Shaping a minibinder against the flavin reductase RutF

Our target is RutF from Micromonospora, annotated as an NADH-FMN oxidoreductase of the flavin reductase (DIM6/NTAB) family. Its sequence, possibly just one domain of the protein, is: MNEPPPAPASHQPLRPLWVCRIDAYPWPCADARLHLTAEFRGRTLALTLFLATHYVEALGDLHTIDPELGAPPDSRVLYERFLGWVPVRRHE

We start from this 85-residue minibinder: MKKLSKLEKELLKEFLKKLVKKLKDLFPKREDVVLEMVRDIIKNIMGISVEDVKEAIEEYKKKHPEESKEFSKILEKIVKFLEKN

Here is the predicted structure of the unmutated complex.
Amino acid sequence: MNEPPPAPASHQPLRPLWVCRIDAYPWPCADARLHLTAEFRGRTLALTLFLATHYVEALGDLHTIDPELGAPPDSRVLYERFLGWVPVRRHE
Amino acid sequence: MKKLSKLEKELLKEFLKKLVKKLKDLFPKREDVVLEMVRDIIKNIMGISVEDVKEAIEEYKKKHPEESKEFSKILEKIVKFLEKN
Repeated sequence: MNEPPPAPASHQPLRPLWVCRIDAYPWPCADARLHLTAEFRGRTLALTLFLATHYVEALGDLHTIDPELGAPPDSRVLYERFLGWVPVRRHE
Repeated sequence: MKKLSKLEKELLKEFLKKLVKKLKDLFPKREDVVLEMVRDIIKNIMGISVEDVKEAIEEYKKKHPEESKEFSKILEKIVKFLEKN
């Protein structure tokens, strides 16, 4: 094997704008969500904590972007973007 | 009672560490939003008890006595917020 295949192999966020480095949709993009769901299968709490850490980083990054580009997203909207898609088990 | 796995506990410690770092930089402006988000994640979505959070904080502080007083004060603010809400 002479050279590794070209990157990118995964849908990772591009900071500080937090868009997917492959498809440029807001991260986590559809493909990132599928990958994370598979990687964390059966580990919903671990997935939630992983995404919560990314949400905190994104909250900081997006609040430092030039105001002339528009207001930063509302923190509730950003929360739903990062965490609202994760399956939740209700405790009953 | 639900017990956190070893992996989940380590992820919780990492989340709290990152949160404290961001709170230090964002705290004067956005404390209320960040703390409400922490409550939602810990209490309402994940079902982690305040007791589990307190335990994780104490274990982290024991392993890292070099951490600043400011870091510890922010952790205490998080615990107090979760206890109230």

The site is mostly helical, running from the target's Leu45 to His63, with Arg76, Tyr79 and Leu83 alongside, and two binder helices lie against it. All structures and outcomes here are computed, not measured: each effect on binding reflects how a structure prediction model judges the interface. Every variant edits the binder and is compared with the incumbent, the best design so far.

We begin on the binder's first helix with Phe15Leu and Leu19Val, a pair predicted to be beneficial. Phe15 lies against the target's Leu49 and Ala52, whereas leucine meets Ala52 and Thr53. Valine only grazes the target's Val56, which Leu19 packed against. The binder's Leu7, Val33 and Met37 gain contacts while its Leu26 and Met46 lose some, so smaller side chains may let the helices settle differently. Both edits are kept.

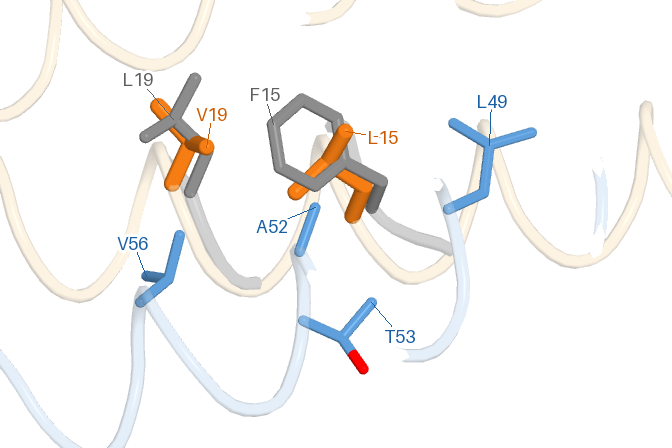
Phe15Leu and Leu19Val, with old side chains in gray, new ones in orange and the target's Leu49, Ala52, Thr53 and Val56 in blue. Dashes in these pictures mark polar contacts in a single prediction; the description keeps to bonds found in a majority of the models.

Next come Lys2Met and Leu15Gly, which fall far behind in the prediction. The model can no longer place the binder with confidence. Lys2, in a loop, merely sat near the like charge of the target's Arg89. Glycine is the likelier culprit, since it removes the side chain covering the target's Ala52 and Thr53 and tends to destabilize helices.

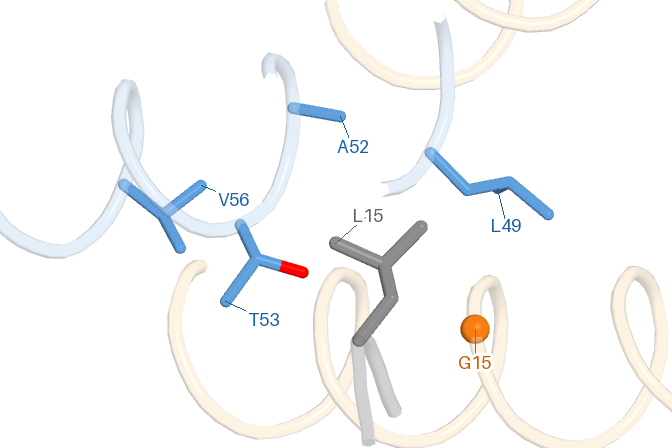
Leu15Gly beside the target's Leu49, Ala52, Thr53 and Val56.

Lys18Met with Lys22Val comes out ahead in the prediction. Both first-helix lysines formed salt bridges with the target's Glu57, and Lys22 also sat near its positive Arg15. Now methionine lies across the target's Thr53, Val56 and Glu57, and valine covers Val56 and Gly60. Nonpolar packing may outweigh the lost bridges, though neither edit can be credited alone. This becomes the incumbent.

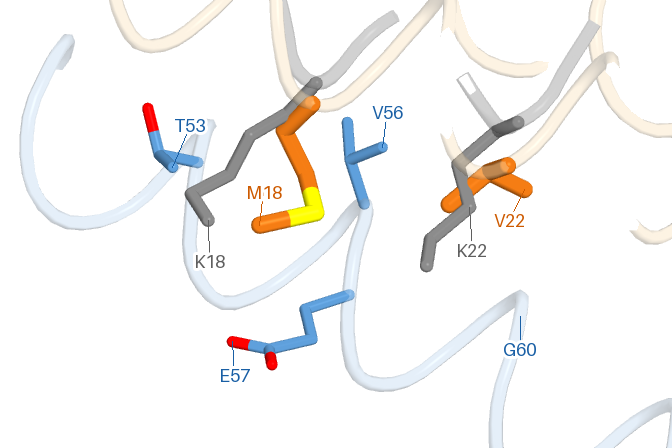
Lys18Met and Lys22Val with the target's Thr53, Val56, Glu57 and Gly60.

Val22Tyr plus Ile48Thr is predicted to be strongly deleterious, leaving no reliable binding arrangement. Tyrosine may be too large for the spot valine fills over the target's Val56 and Gly60. Threonine, meanwhile, puts a hydroxyl where the binder's loop residue Ile48 met the target's Leu45 and Leu49.

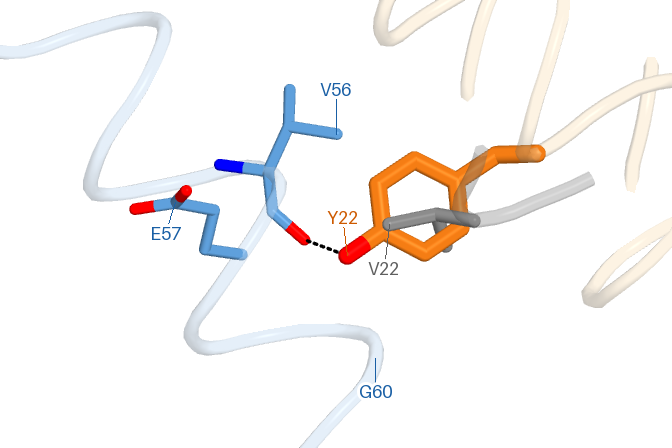
Val22Tyr near the target's Val56, Glu57 and Gly60.

Val22Gln and Met37Ala also land far behind in the prediction, with the binder's placement uncertain. Glutamine brings a polar amide to a nonpolar contact, and alanine removes most of a second-helix side chain spanning the target's Tyr55, Val56 and Leu59. Both helices plausibly lose their hold around Val56.

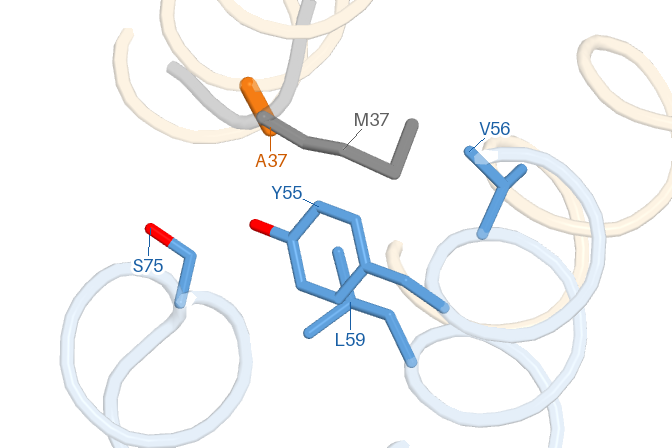
Met37Ala, overlaid on the incumbent's pose, with the target's Tyr55, Val56 and Leu59.

For Glu8Asp with Ile48Val, the prediction is sharply deleterious, and no dependable pose emerges. Each edit removes just one carbon. But the binder's Glu8 rests on the target's Leu45 and Ala46, and its Ile48 on Leu45 and Leu49, so shortening both may uncover that end of the site.

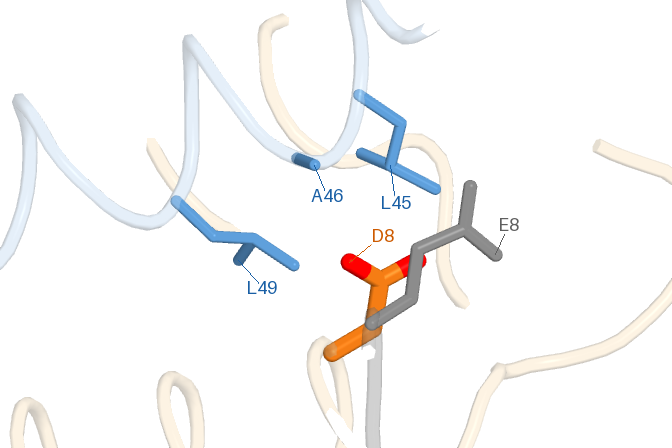
Glu8Asp, superimposed on the incumbent's pose, by the target's Leu45, Ala46 and Leu49.

On the second helix, Asp40Lys and Asn44Gln come out far behind in the prediction. Both original residues lean on the target's Tyr79. The lysine instead sits close to the target's Arg76, where repulsion is likely, and the glutamine finds no lasting partner.

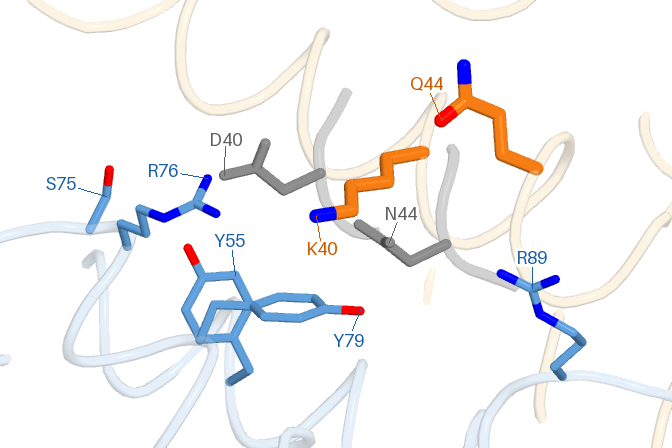
Asp40Lys and Asn44Gln near the target's Arg76 and Tyr79.

Ile41Gln together with Ile45Leu is predicted to be highly deleterious, and the model cannot settle on a complex. On the second helix, Ile41 packs against the target's Ala52 and Tyr55, and Ile45 against its Thr48. Burying a polar amide could be costly, although leucine's different branching may also matter.

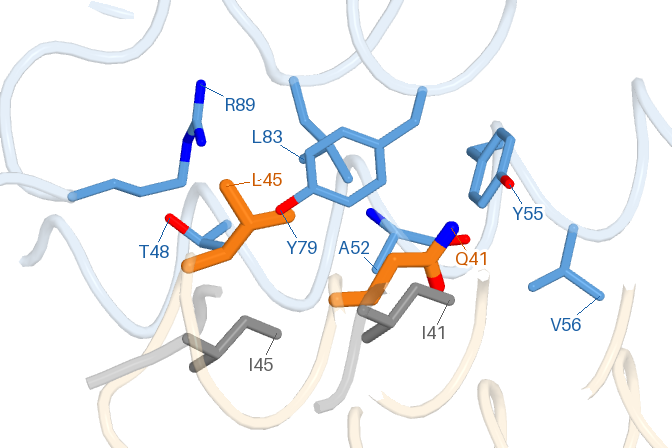
Ile41Gln and Ile45Leu, laid onto the incumbent's pose, with the target's Thr48, Ala52 and Tyr55.

With Asp40Glu and Ile48Phe, the design drops far behind in the prediction and loses any trustworthy pose. Glutamate keeps the charge beside the target's Tyr79 but reaches farther, while phenylalanine brings a rigid ring to its Leu45 and Leu49. Either could be a problem of shape.

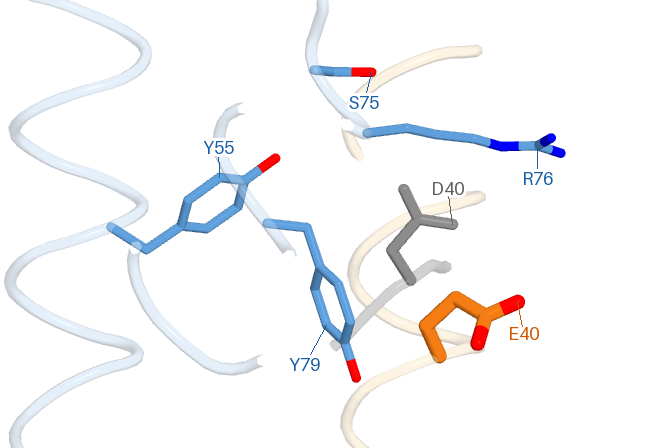
Asp40Glu with the target's Tyr55, Ser75, Arg76 and Tyr79.

Val22Ile and Ile48Met are predicted to be severely deleterious. Both stay hydrophobic, yet the binder's position becomes uncertain. The old contacts, with the target's Val56 and Gly60 and its Leu45 and Leu49, do not explain so large an effect from such mild changes.

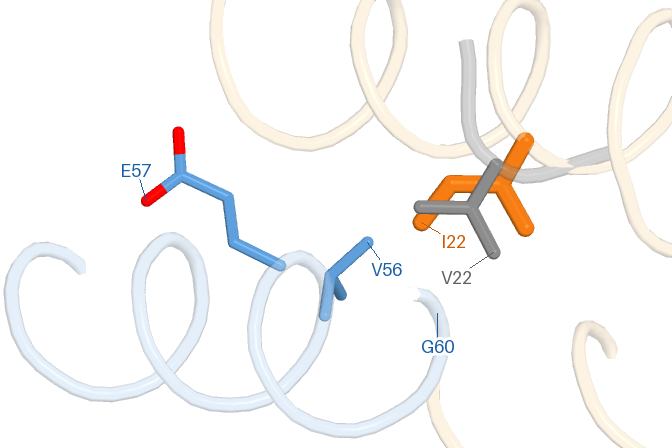
Val22Ile beside the target's Val56, Glu57 and Gly60.

Ile41Val with Ile48Leu comes out behind in the prediction. The binder shifts, and valine only brushes the target's Ala52 and Tyr79, where isoleucine sat firmly on Ala52 and Tyr55. The new Leu48 keeps no stable contact, and the binder's Leu11 loses the target's Phe50. Isoleucine's particular shape may matter at one or both positions.

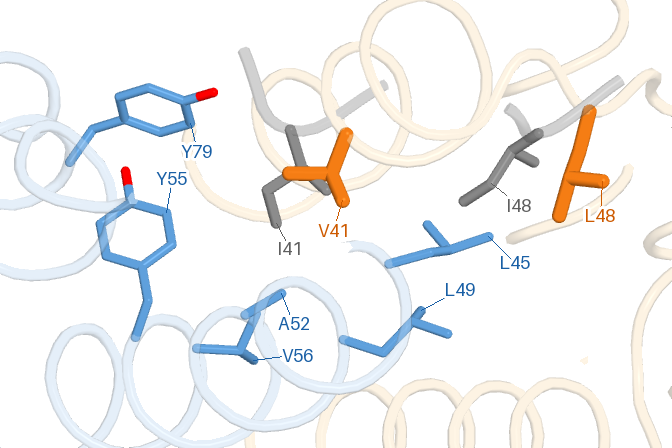
Ile41Val and Ile48Leu with the target's Leu45, Leu49, Ala52, Tyr55 and Tyr79.

The pairing of Leu11Trp and Glu36Leu is predicted to be very deleterious, and yields no convincing complex. On the first helix, Leu11 nestles among the target's Ala46, Leu49 and Phe50, where tryptophan may not fit. On the second, leucine can make neither Glu36's salt bridge to the target's Arg76 nor its hydrogen bond to Ser75.

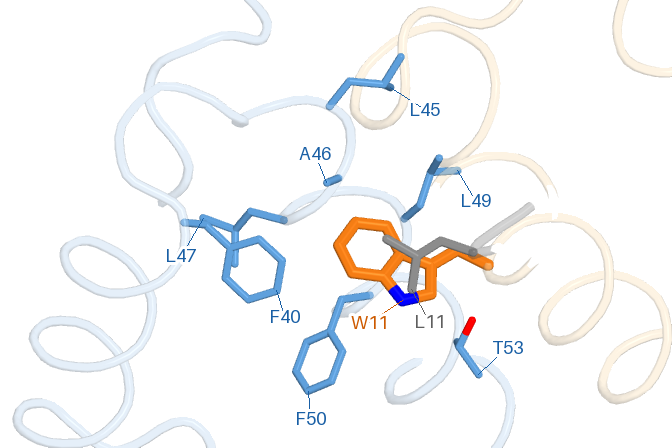
Leu11Trp, overlaid on the incumbent's pose, among the target's Ala46, Leu49 and Phe50.

Met18Leu and Glu36Trp finish far behind in the prediction. Leucine hardly reaches the target's Ala52 and Thr53, whereas methionine stretched to Val56 and Glu57. Tryptophan lies against the target's Arg76 and Tyr79, but the salt bridge and hydrogen bond are gone. The binder moves, and its Leu7 and Glu8 leave the target's Ala46. The new packing apparently cannot repay these losses.

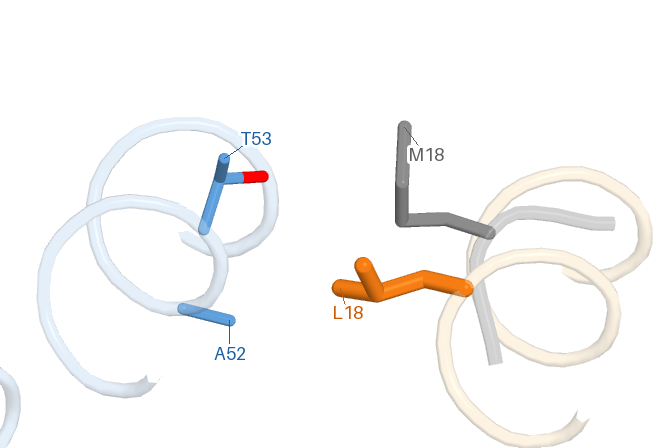
Met18Leu, with the old binder laid onto the new pose, near the target's Ala52 and Thr53.

Val22Phe plus Ile41Met is predicted to be heavily deleterious, with no well-defined pose. An aromatic ring may crowd the target's Val56 and Gly60, and flexible methionine may not reproduce isoleucine's fit against its Ala52 and Tyr55.

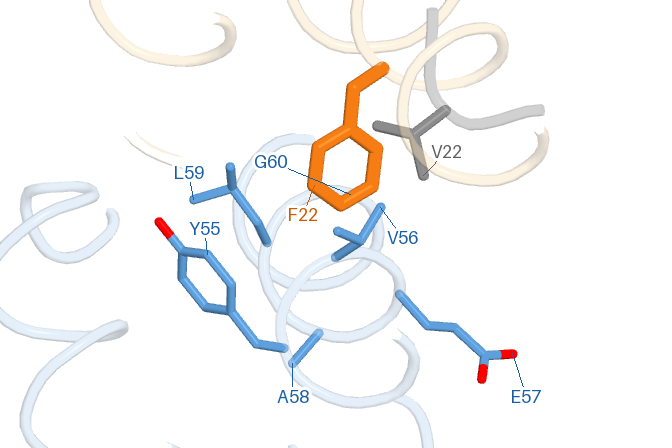
Val22Phe, superimposed on the incumbent's pose, by the target's Val56, Glu57 and Gly60.

Now Lys2Ile and Leu26Met, which are predicted to be beneficial. Position 2 has no persistent target contact either way, and methionine, late in the first helix, meets the target's His63 as leucine did. The pose shifts, however: the binder's Arg30 hydrogen-bonds to the His63 backbone, and its Ile41 and Ile45 reach the target's Leu83 and Tyr79, while its Val33 and Met37 lose some packing. The gain may come from this reseating, and both edits carry forward.

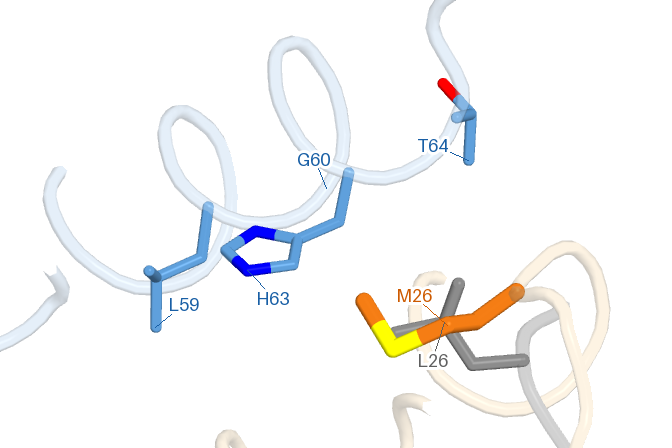
Leu26Met with the target's Leu59, Gly60, His63 and Thr64.

Glu8Asp with Val34Ile comes out far behind in the prediction, and the binder cannot be placed reliably. The binder's Val34, on the second helix, only skims the target's Val56 and Leu59, while its Glu8 lies along Leu45, Ala46 and Leu49. This second loss involving aspartate suggests that glutamate's length matters, though neither variant isolates it.

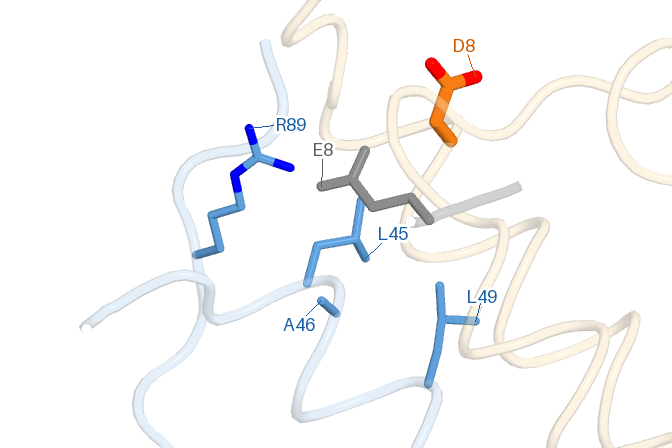
Glu8Asp, laid onto the incumbent's pose, near the target's Leu45, Ala46 and Leu49.

Glu14His and Met18Lys move ahead in the prediction. On the first helix, histidine packs against the target's Thr53, which glutamate scarcely reached. The returning lysine gives up the target's Val56 but keeps Thr53 and restores the salt bridge to Glu57. As the pose adjusts, the binder's Val33 and Met37 regain packing. Methionine at position 18 thus seems dispensable, and this is our new incumbent.

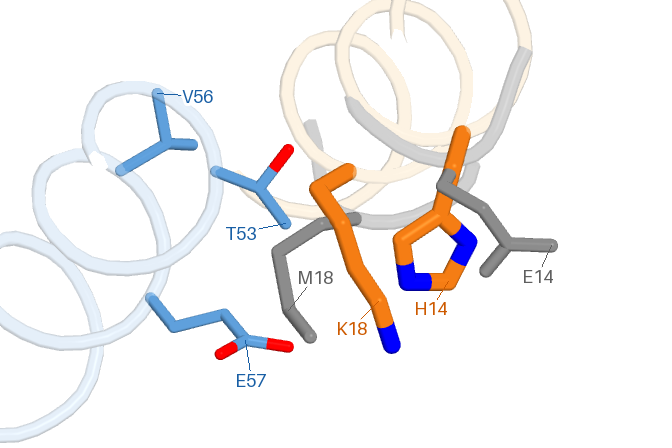
Glu14His and Met18Lys with the target's Thr53, Val56 and Glu57.

Arg30Lys combined with Met37Ala is predicted to be deleterious. The lysine, in a loop, packs on the target's His63 and hydrogen-bonds to its backbone, where arginine now makes only glancing contact. But alanine retains just the target's Tyr55, losing Val56 and Leu59. That lost coverage probably outweighs the new bond.

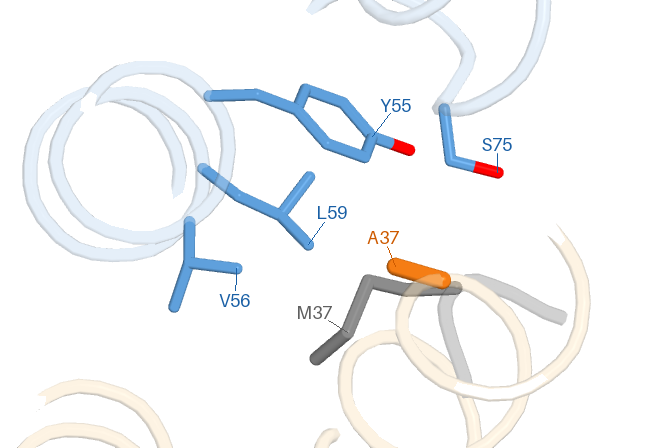
Met37Ala beside the target's Tyr55, Val56 and Leu59.

Met26Leu with Asn44Lys ends up far behind in the prediction. Leucine keeps the target's His63 but loses Leu59, which methionine reaches in this incumbent. Lysine extends beyond the target's Tyr79 to Thr48, Leu83 and Val88, and hydrogen-bonds to the backbone of Leu83 and Val86. Yet the binder's Leu12 and Ile45 lose contacts. Partly burying a charge may be costly, but the contacts alone do not explain the size of the drop.

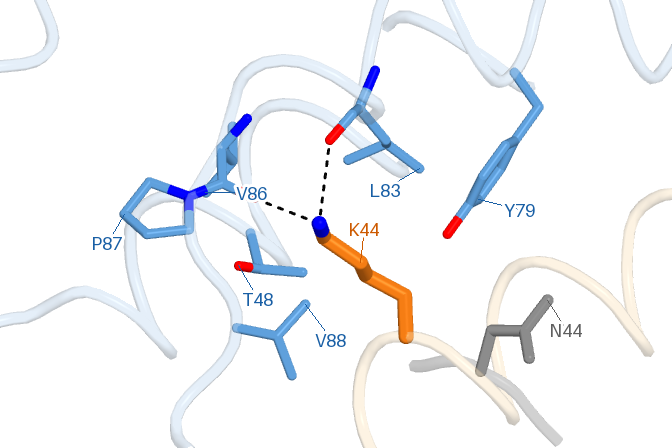
Asn44Lys with the target's Thr48, Tyr79, Leu83, Val86 and Val88.

The best design overall therefore carries Lys2Ile, Glu14His, Phe15Leu, Leu19Val, Lys22Val and Leu26Met, with Lys18 restored. It comes out far ahead of the start in the prediction, with a confidently modelled interface. Its sequence is: MIKLSKLEKELLKHLLKKVVKVLKDMFPKREDVVLEMVRDIIKNIMGISVEDVKEAIEEYKKKHPEESKEFSKILEKIVKFLEKN

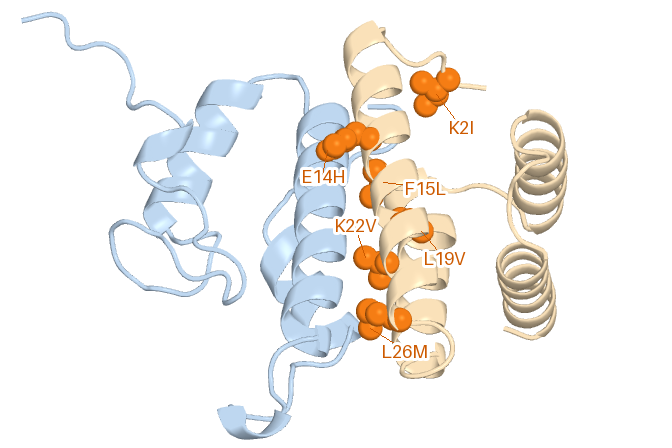
The final complex, with the target in pale blue, the binder in pale orange and side chains that differ from the start as orange spheres.

So what does this target want? Because the edits came in pairs, the lessons for single positions are inferences. On the binder's first helix, the predictions favor moderately sized aliphatic side chains: leucines at 11 and 15 over the target's Ala46, Leu49, Phe50 and Ala52, valines at 19 and 22 against its Val56, and methionine at 26 reaching its Leu59 and His63. They also favor the full length of the binder's Glu8, with His14 on the target's Thr53 and Lys18 paired with its Glu57.

On the second helix, they favor a long nonpolar Met37 across the target's Tyr55, Val56 and Leu59, an acidic Glu36 facing its Arg76, and the short polar Asp40 and Asn44 beside its Tyr79. The binder's isoleucines at 41, 45 and 48 are best left alone, although only Ile45 keeps a steady target contact in the final model.

The predictions argue against aromatic bulk at binder positions 11 and 22, against stripping the side chains at 15 and 37, and against lysine at 40, next to the target's Arg76. Above all, they favor a close fit along both helices, which neither a conservative substitution nor an extra contact guarantees.